A phenylalanine on a β-strand, close to a neighboring helix, marks this site on an SRPBCC domain-containing protein from Bacteroidota. The binder is a 126-residue nanobody, numbered sequentially along its chain. Every structure and binding effect here is computed, and none has been tested in the lab.

Target: MKKRPAKERVMMEFYLNSSPNALYDLLSTPSGFSEWYCQDVDVRGDQYTFIWDGEREATTMIGRKLGEVIRFRRNDDDDPEAFFEFRVRIDAMTNEVCLVVTDHAWPDEVEETRNLWTSQIETLSRVLGA

Starting nanobody: QVQLVESGGGLVQPGGSLRLSCAASGSISGLTAMGWYRQAPGKQRELVAHIIGDNLRIYADSVKGRFTISRDNAKNTVYLQMNSLKPEDTAVYYCNEQEFVTDPRGRQVLSDYQSWGQGTQVTVSS

The two are predicted to dock like this:
């Protein structure tokens, strides 16, 4: 049996003009996600279903630290080590707010994954500037 | 077609500063990603910084805290402020433009198509 290669960790750092609290709220609440990531979110306990035009992404919130990080696993992911995560940091050298997005992607999808997150975070950036 | 012209390069001592400019001919939309790449002799071209829209900025690890990217839409110009320069920053710096395209899910994603300037030399030497 041929095993699928493991997904690669994809880590992206985005610098934004925002308070850390405003940023974390948009990254961690159903109403926040609906402003930038998706059209709607159905939450039942730790089960988060993100919804776009009839498309659904079923995930499990597998960890968080309030004000700092939230991590999700896609429920249908074949790679048991895969997750995606939003982490808010203050850059020690510039005192700027930094959003760190971590995801996992098959090797041939890494660049597409980077591009998709960049587009989504650009939308988040516009919401923060409103 | 966007055409890009870099300026502001030169010779500077370690610890010094330079400000690179990239003037674009034609309209730069708010959805266009603009950036700076550099290529040192014998090395591959590497990303230095991107700015997407007016606010979202991405930096290479080697320049974080020292370089700042910004844009002035009224002048169709993107800037790279380079502080605390080191000899390893020596390279030809290229301005880059990359457009968004729509993926099958209807989301805007960065395309593989890019426009490049001709480059400006930065040399950091005692």
């Amino acid at each position: 049996m041929k095993k699928r290669p493991a997904k690669e960790r994809v880590m992206m750092e985005f610098y934004l003009n925002s308070s850390p609290n405003a940023l974390y709220d948009l990254l961690s609440t159903p109403s926040g996600f609906s402003e930038w990531y998706c059209q709607d979110v159905d939450v039942r306990g730790d089960q988060y279903t993100f919804i776009w035009d009839g498309e659904r992404e079923a995930t499990t919130m597998i960890g968080r630290k309030l004000g700092e990080v939230i991590r999700f696993r896609r429920n249908d992911d074949d790679d048991p080590e895969a997750f995606f995560e939003f982490r808010v940091r203050i850059d020690a050298m510039t005192n700027e707010v930094c959003l760190v997005v971590t995801d996992h992607a098959w090797p041939d999808e890494v660049e597409e994954t980077r591009n998709l997150w960049t587009s989504q975070i650009e939308t988040l950036s516009r919401v923060l500037g409103a | 077609q966007v055409q890009l012209v870099e300026s502001g390069g030169g010779l500077v001592q370690p610890g010094g500063s330079l400000r690179l400019s990239c003037a674009a001919s034609g309209s730069i939309s708010g959805l266009t990603a603009m950036g700076w790449y550099r290529q040192a002799p014998g090395k591959q071209r590497e990303l230095v910084a991107h700015i997407i829209g007016d606010n979202l900025r991405i930096y290479a690890d080697s320049v974080k805290g020292r370089f700042t990217i910004s844009r002035d839409n009224a002048k169709n110009t993107v800037y790279l402020q380079m502080n605390s320069l080191k000899p390893e920053d020596t390279a030809v710096y290229y301005c880059n433009e990359q457009e968004f395209v729509t993926d099958p899910r209807g989301r805007q994603v960065l395309s593989d198509y890019q426009s490049w300037g001709q480059g400006t030399q930065v040399t950091v030497s005692s």

Initially, the nanobody's CDR2 loop lies along the target's strand at Phe14 and Tyr15, while CDR3 meets the helix around Leu116 and Ser119.

## Position 112

Problem: Would the nanobody be predicted to bind better or worse after D112K?

Solution: Better, and this variant becomes the current lead. Neither aspartate nor lysine at this CDR3 position makes steady contact with the target. The binder's Leu31 now packs against target Glu122, but the contacts don't show how the charge reversal helps.

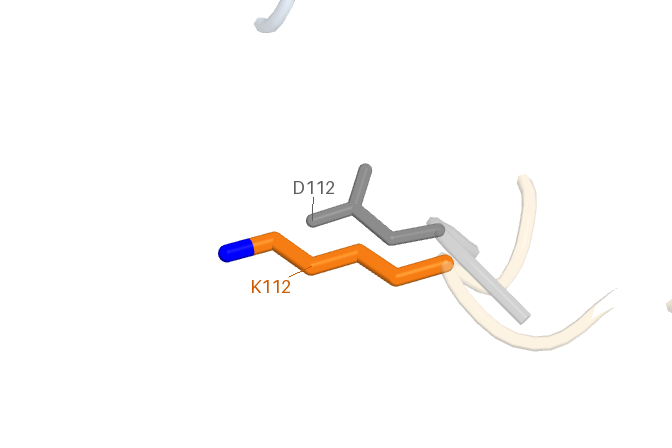
D112K, with the old side chain gray and the new one orange; target residues, blue in these close-ups, are too distant to appear here. The close-ups each come from a single predicted structure, whose polar contacts are dashed; the text follows the consensus of the predictions, so the two can differ.

## Positions 53, 57 and 110

Problem: Up, down or flat: where does G53N/R57H/L110T send predicted binding?

Solution: Far down, with no reliable pose. In the current lead, CDR2's Arg57 pairs backbones with target Tyr15, packs against it, hydrogen-bonds to Asn17 and forms a salt bridge with Glu96. Shorter and mostly neutral, histidine probably cannot do all that. Still, the changes at binder Gly53, which grazes target Glu122, and Leu110, which rests on target Asn115, may contribute.

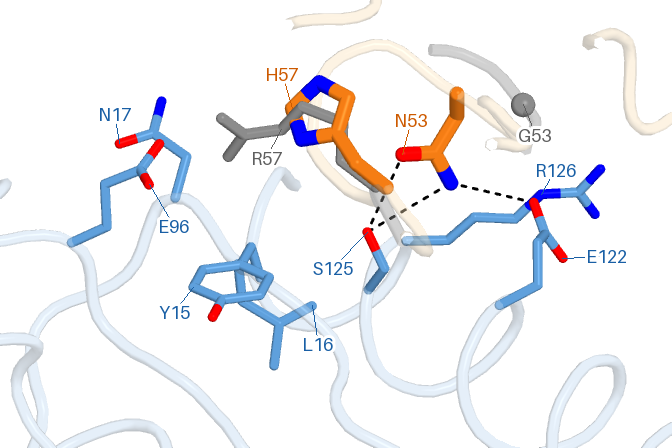
R57H and G53N near target Tyr15, Asn17, Glu96 and Glu122.

## Positions 56 and 110

Problem: Is L56S/L110I expected to impair binding?

Solution: Yes, severely, and the model cannot place the nanobody with confidence. CDR2's Leu56 normally nestles among target Phe14, Leu16, Ile121 and Glu122. A small, polar serine would leave that largely greasy pocket unfilled, making it a likelier cause than the conservative CDR3 swap.

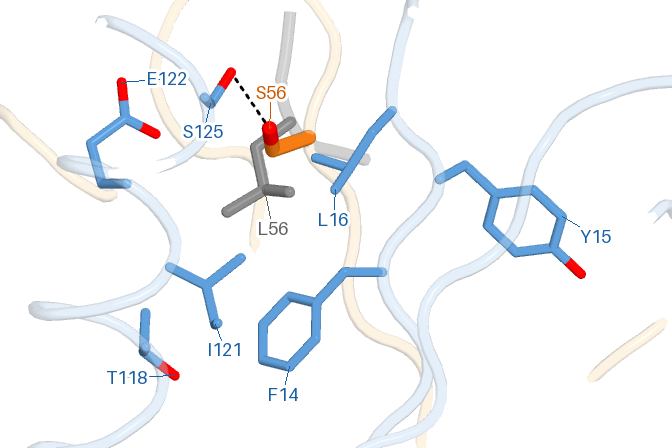
L56S among target Phe14, Leu16, Ile121 and Glu122.

## Positions 28 and 108

Problem: Does the modeled I28T/Q108R variant hold the target as well as the current lead?

Solution: Yes, and even better, so both changes stay. CDR3's Gln108 used its backbone to hydrogen-bond with target Ser119. Arg108 instead forms a salt bridge with target Glu122, despite the like charge of target Arg126 nearby. Binder Phe100 also gains contact with Glu122 as Leu31 loses it, and binder Val109 and Leu110 engage Ser119. CDR1 position 28 has no steady contact either way, so the salt bridge is a plausible explanation, though not an isolated one.

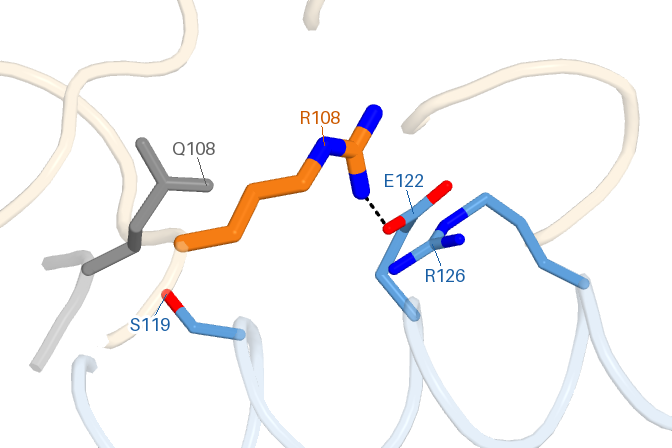
Q108R beside target Ser119, Glu122 and Arg126.

## Positions 56, 57 and 58

Problem: Is L56I/R57N/I58L predicted to be harmful or helpful to the complex?

Solution: Very harmful, leaving no trustworthy pose. Isoleucine branches closer to the backbone than leucine and may fit the pocket poorly. Asparagine cannot form a salt bridge with target Glu96, and position 58 changes shape where it meets target Phe14. Their effects cannot be separated.

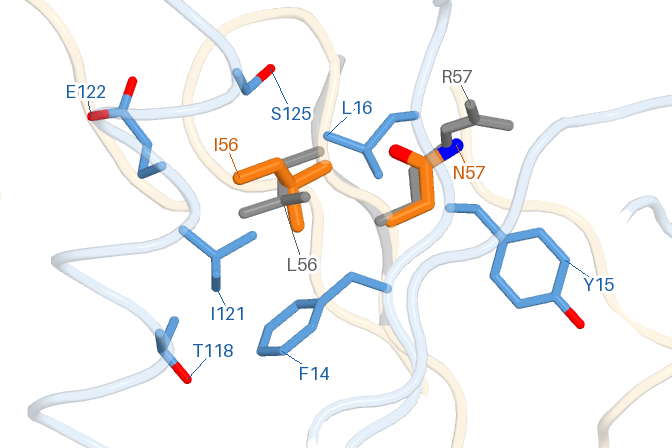
L56I and R57N laid onto the earlier design's pose, near target Phe14, Tyr15, Leu16 and Ile121.

## Positions 29 and 33

Problem: Relative to the current lead, should S29G/A33M raise or lower binding?

Solution: Raise it, most likely, and both CDR1 changes carry forward. Position 29 remains without steady contact, while Met33 just brushes target Thr118, which alanine did not. Binder Arg108 gains hydrogen bonds with target Ser119 and Leu31 returns to Glu122, while the recently gained contacts of binder Phe100, Val109 and Leu110 disappear. The benefit may come from this resettling.

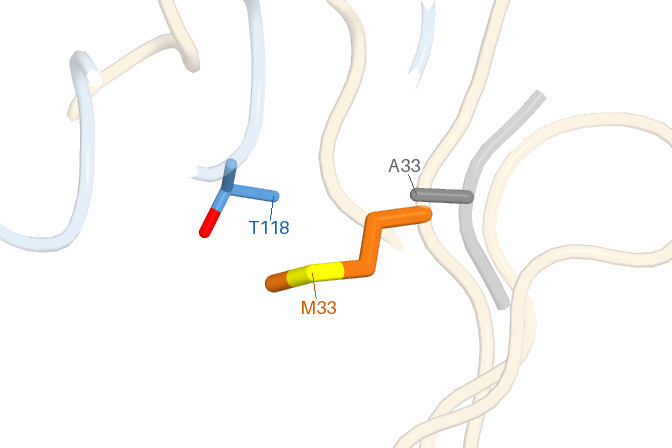
A33M beside target Thr118.

## Positions 57 and 107

Problem: Would modeled binding be better or worse after R57N/R107Y?

Solution: Much worse, apparently, with no dependable pose. Asparagine again lacks the reach and charge that binder Arg57 offers target Glu96. CDR3's Arg107, which lies against target Leu116, is replaced too, so either loss could matter.

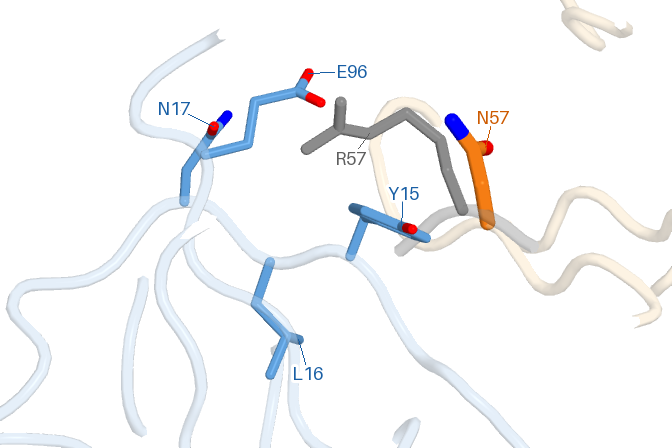
R57N near target Tyr15, Asn17 and Glu96.

## Positions 53 and 55

Problem: Does G53T/N55Y move predicted binding up, down or neither?

Solution: Sharply down. Tyr55 makes a backbone hydrogen bond with target Leu16 and packs on Asn17, but gives up the asparagine's bond to target Ser125. Thr53 finds no steady partner. Despite some new packing elsewhere, binder Ile52 leaves target Thr118 and Glu122, and binder Arg57 loses its bond to Asn17. The added bulk may displace CDR2.

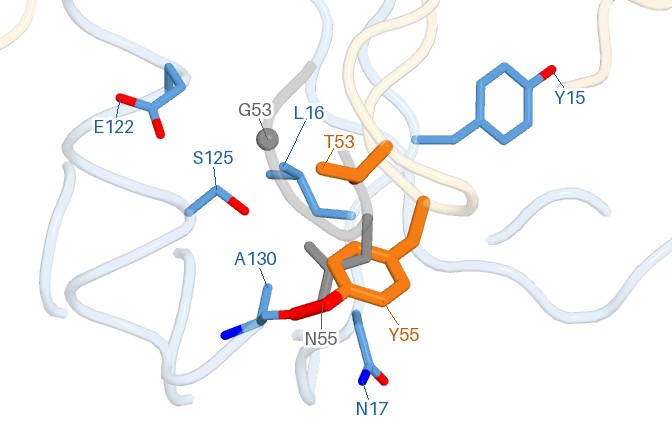
N55Y and G53T near target Leu16, Asn17, Glu122 and Ser125.

## Positions 52, 56 and 100

Problem: Does I52V/L56I/F100V impair binding in the model?

Solution: Yes, badly, and no convincing pose emerges. The valines shrink side chains that rest on the target's helix, Ile52 on Thr118 and Glu122, and Phe100 on Ser119. Isoleucine also reshapes the pocket residue. Staying hydrophobic is apparently not enough.

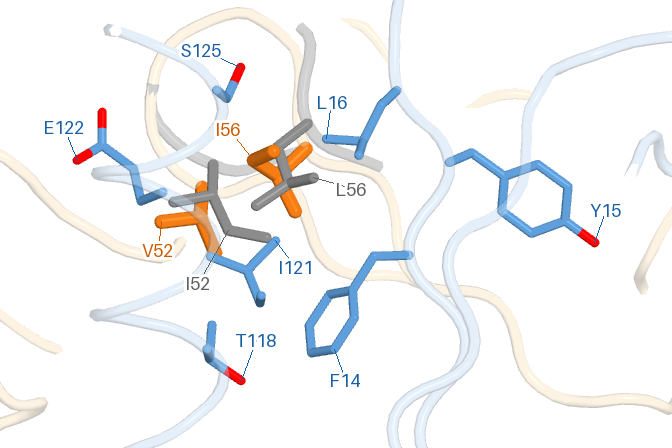
L56I and I52V near target Phe14, Leu16, Thr118, Ile121 and Glu122.

## Positions 34, 101 and 113

Problem: Is M34R/V101I/Y113E expected to grip the target as well as the current lead?

Solution: Yes, better still, and it becomes the current lead. None of these CDR1 and CDR3 positions steadily touches the target before or after, so the contacts leave this gain unexplained.

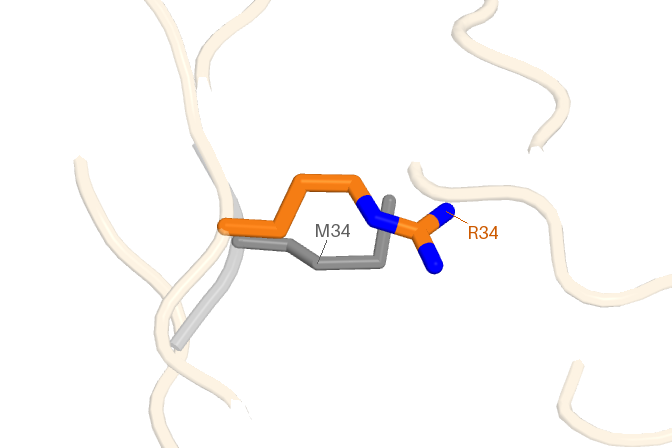
M34R, with no target residue close enough to draw.

## Positions 55, 108 and 113

Problem: Should N55H/R108E/E113Y help or harm the modeled complex?

Solution: Harm it, greatly. Glu108 forms a salt bridge with target Arg126, but faces the like charge of Glu122 and loses arginine's side-chain hydrogen bonds to target Ser119 and Thr123. His55 bonds to target Asn17 instead of Ser125, and position 113 still has no steady contact. The charge reversal at 108 looks like a poor trade, though it is not tested alone.

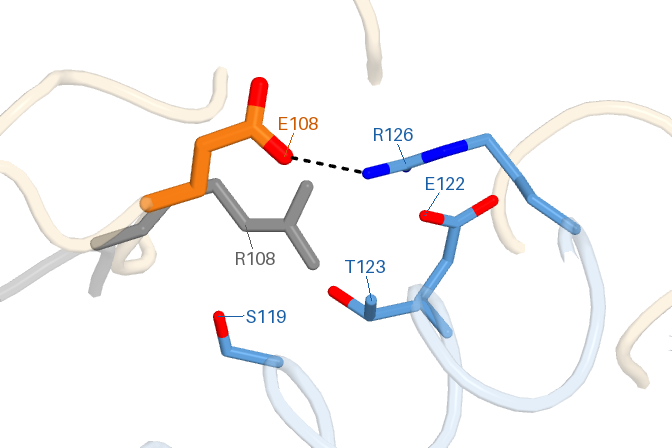
R108E among target Ser119, Glu122, Thr123 and Arg126.

## Positions 31 and 100

Problem: Would L31F/F100Y be expected to raise or lower binding?

Solution: Lower it, most likely by a lot. Phe31 packs on target Glu122 as leucine did, but Tyr100 leaves target Ser119 and only skims Thr118. Binder Arg107 loses its packing on target Leu116 and its salt bridge with Glu112, and binder Arg108 loses its bond to the Ser119 backbone. The larger side chains may nudge CDR3 off the helix.

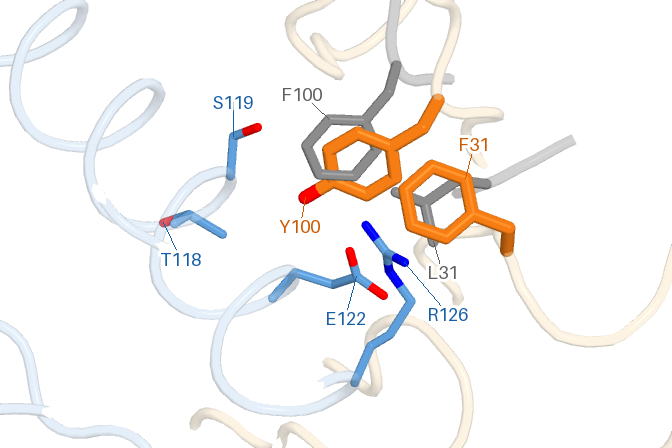
F100Y and L31F near target Thr118, Ser119, Glu122 and Arg126.

## Position 55

Problem: Is predicted binding better or worse after N55G?

Solution: Worse. Asn55 packs against target Asn17 and hydrogen-bonds to Ser125, whereas glycine merely grazes target Tyr15 and Asn17. This lone change suggests that the small polar side chain earns its place.

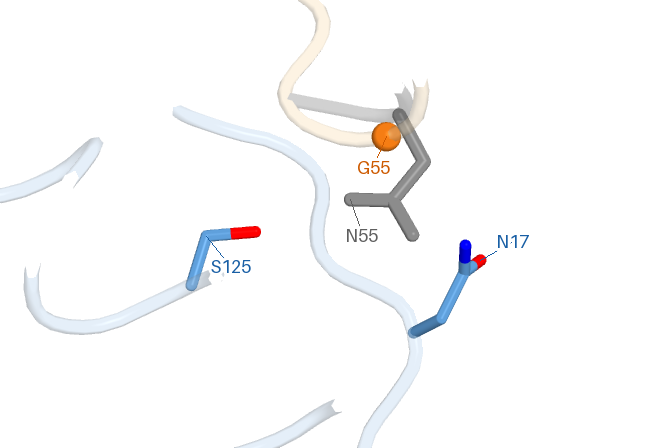
N55G near target Asn17 and Ser125.

## Position 56

Problem: Up, down or flat: what does L56S alone do to computed binding?

Solution: Steeply down, with no credible pose. Leucine's packing against target Phe14, Leu16, Ile121, Glu122 and Ser125 appears central, since serine here undoes the predicted complex without any accompanying change.

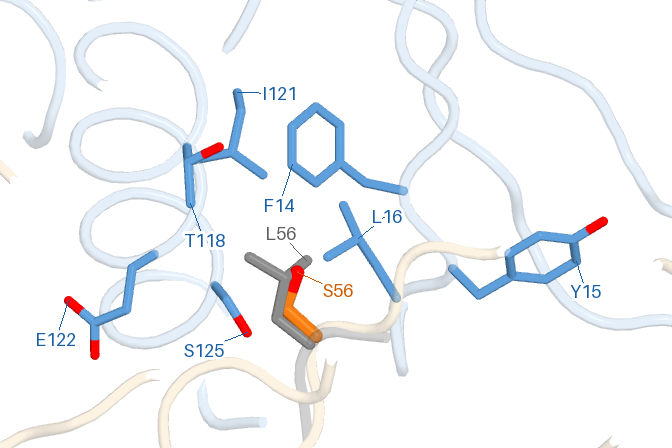
L56S surrounded by target Phe14, Leu16, Ile121, Glu122 and Ser125.

## Positions 55, 100 and 110

Problem: Is N55D/F100Y/L110R predicted to impair binding?

Solution: Yes, heavily, and the pose becomes uncertain. Aspartate brings a negative charge to the spot by target Ser125, tyrosine adds a hydroxyl near Ser119, and arginine replaces the leucine resting on Asn115. Any could be responsible.

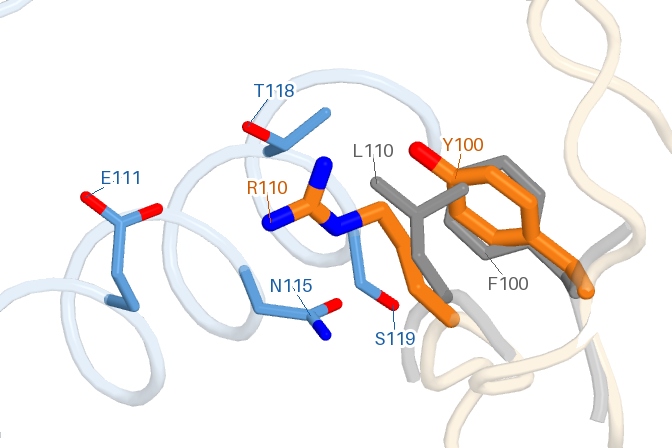
L110R and F100Y laid onto the earlier design's pose, near target Asn115, Thr118 and Ser119.

## Positions 56 and 105

Problem: Should the L56F/R105H variant hold on as well as the current lead?

Solution: No, it is predicted to hold far less well, with no settled pose. CDR3's Arg105 has no steady target contact, so suspicion falls on phenylalanine, whose rigid ring may not fit leucine's pocket.

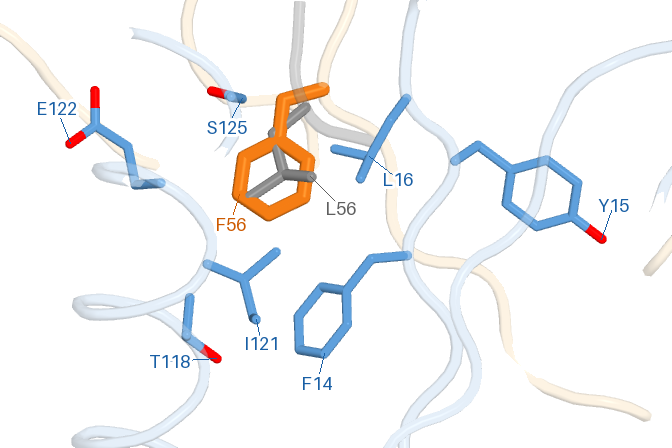
L56F among target Phe14, Leu16, Ile121 and Glu122.

## What the target wants

The best design carries I28T/S29G/A33M/M34R/V101I/Q108R/D112K/Y113E. It has a confidently modeled interface and is predicted to bind far better than the start.

Final nanobody: QVQLVESGGGLVQPGGSLRLSCAASGSTGGLTMRGWYRQAPGKQRELVAHIIGDNLRIYADSVKGRFTISRDNAKNTVYLQMNSLKPEDTAVYYCNEQEFITDPRGRRVLSKEQSWGQGTQVTVSS

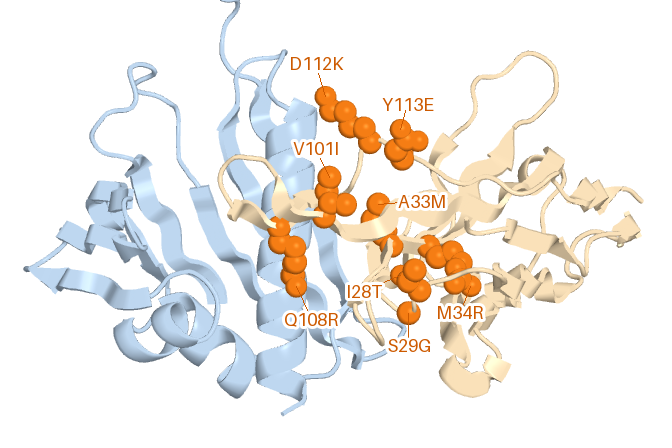
The final complex, with the target pale blue, the binder pale orange and side chains that differ from the start as orange spheres.

The predictions favor keeping CDR2 intact. Binder position 56 wants leucine in the pocket of target Phe14, Leu16 and Ile121, as every variant with serine, isoleucine or phenylalanine there fares much worse. Binder Arg57 supplies the reach and charge for target Glu96 while pairing with Tyr15, and Asn55 offers a compact polar partner for target Ser125.

Along the helix, they favor binder Arg108 facing target Glu122 and Arg107 facing Glu112, with hydrophobic support from the binder's Leu31, Ile52, Phe100 and Leu110. That evidence comes from combined changes and is less certain.

The models argue against extra bulk at binder positions 53 and 55, a negative charge at 108, and resizing the side chains that already fit. Most retained changes lie outside the direct contacts, so the predictions favor preserving this core and exploring around it.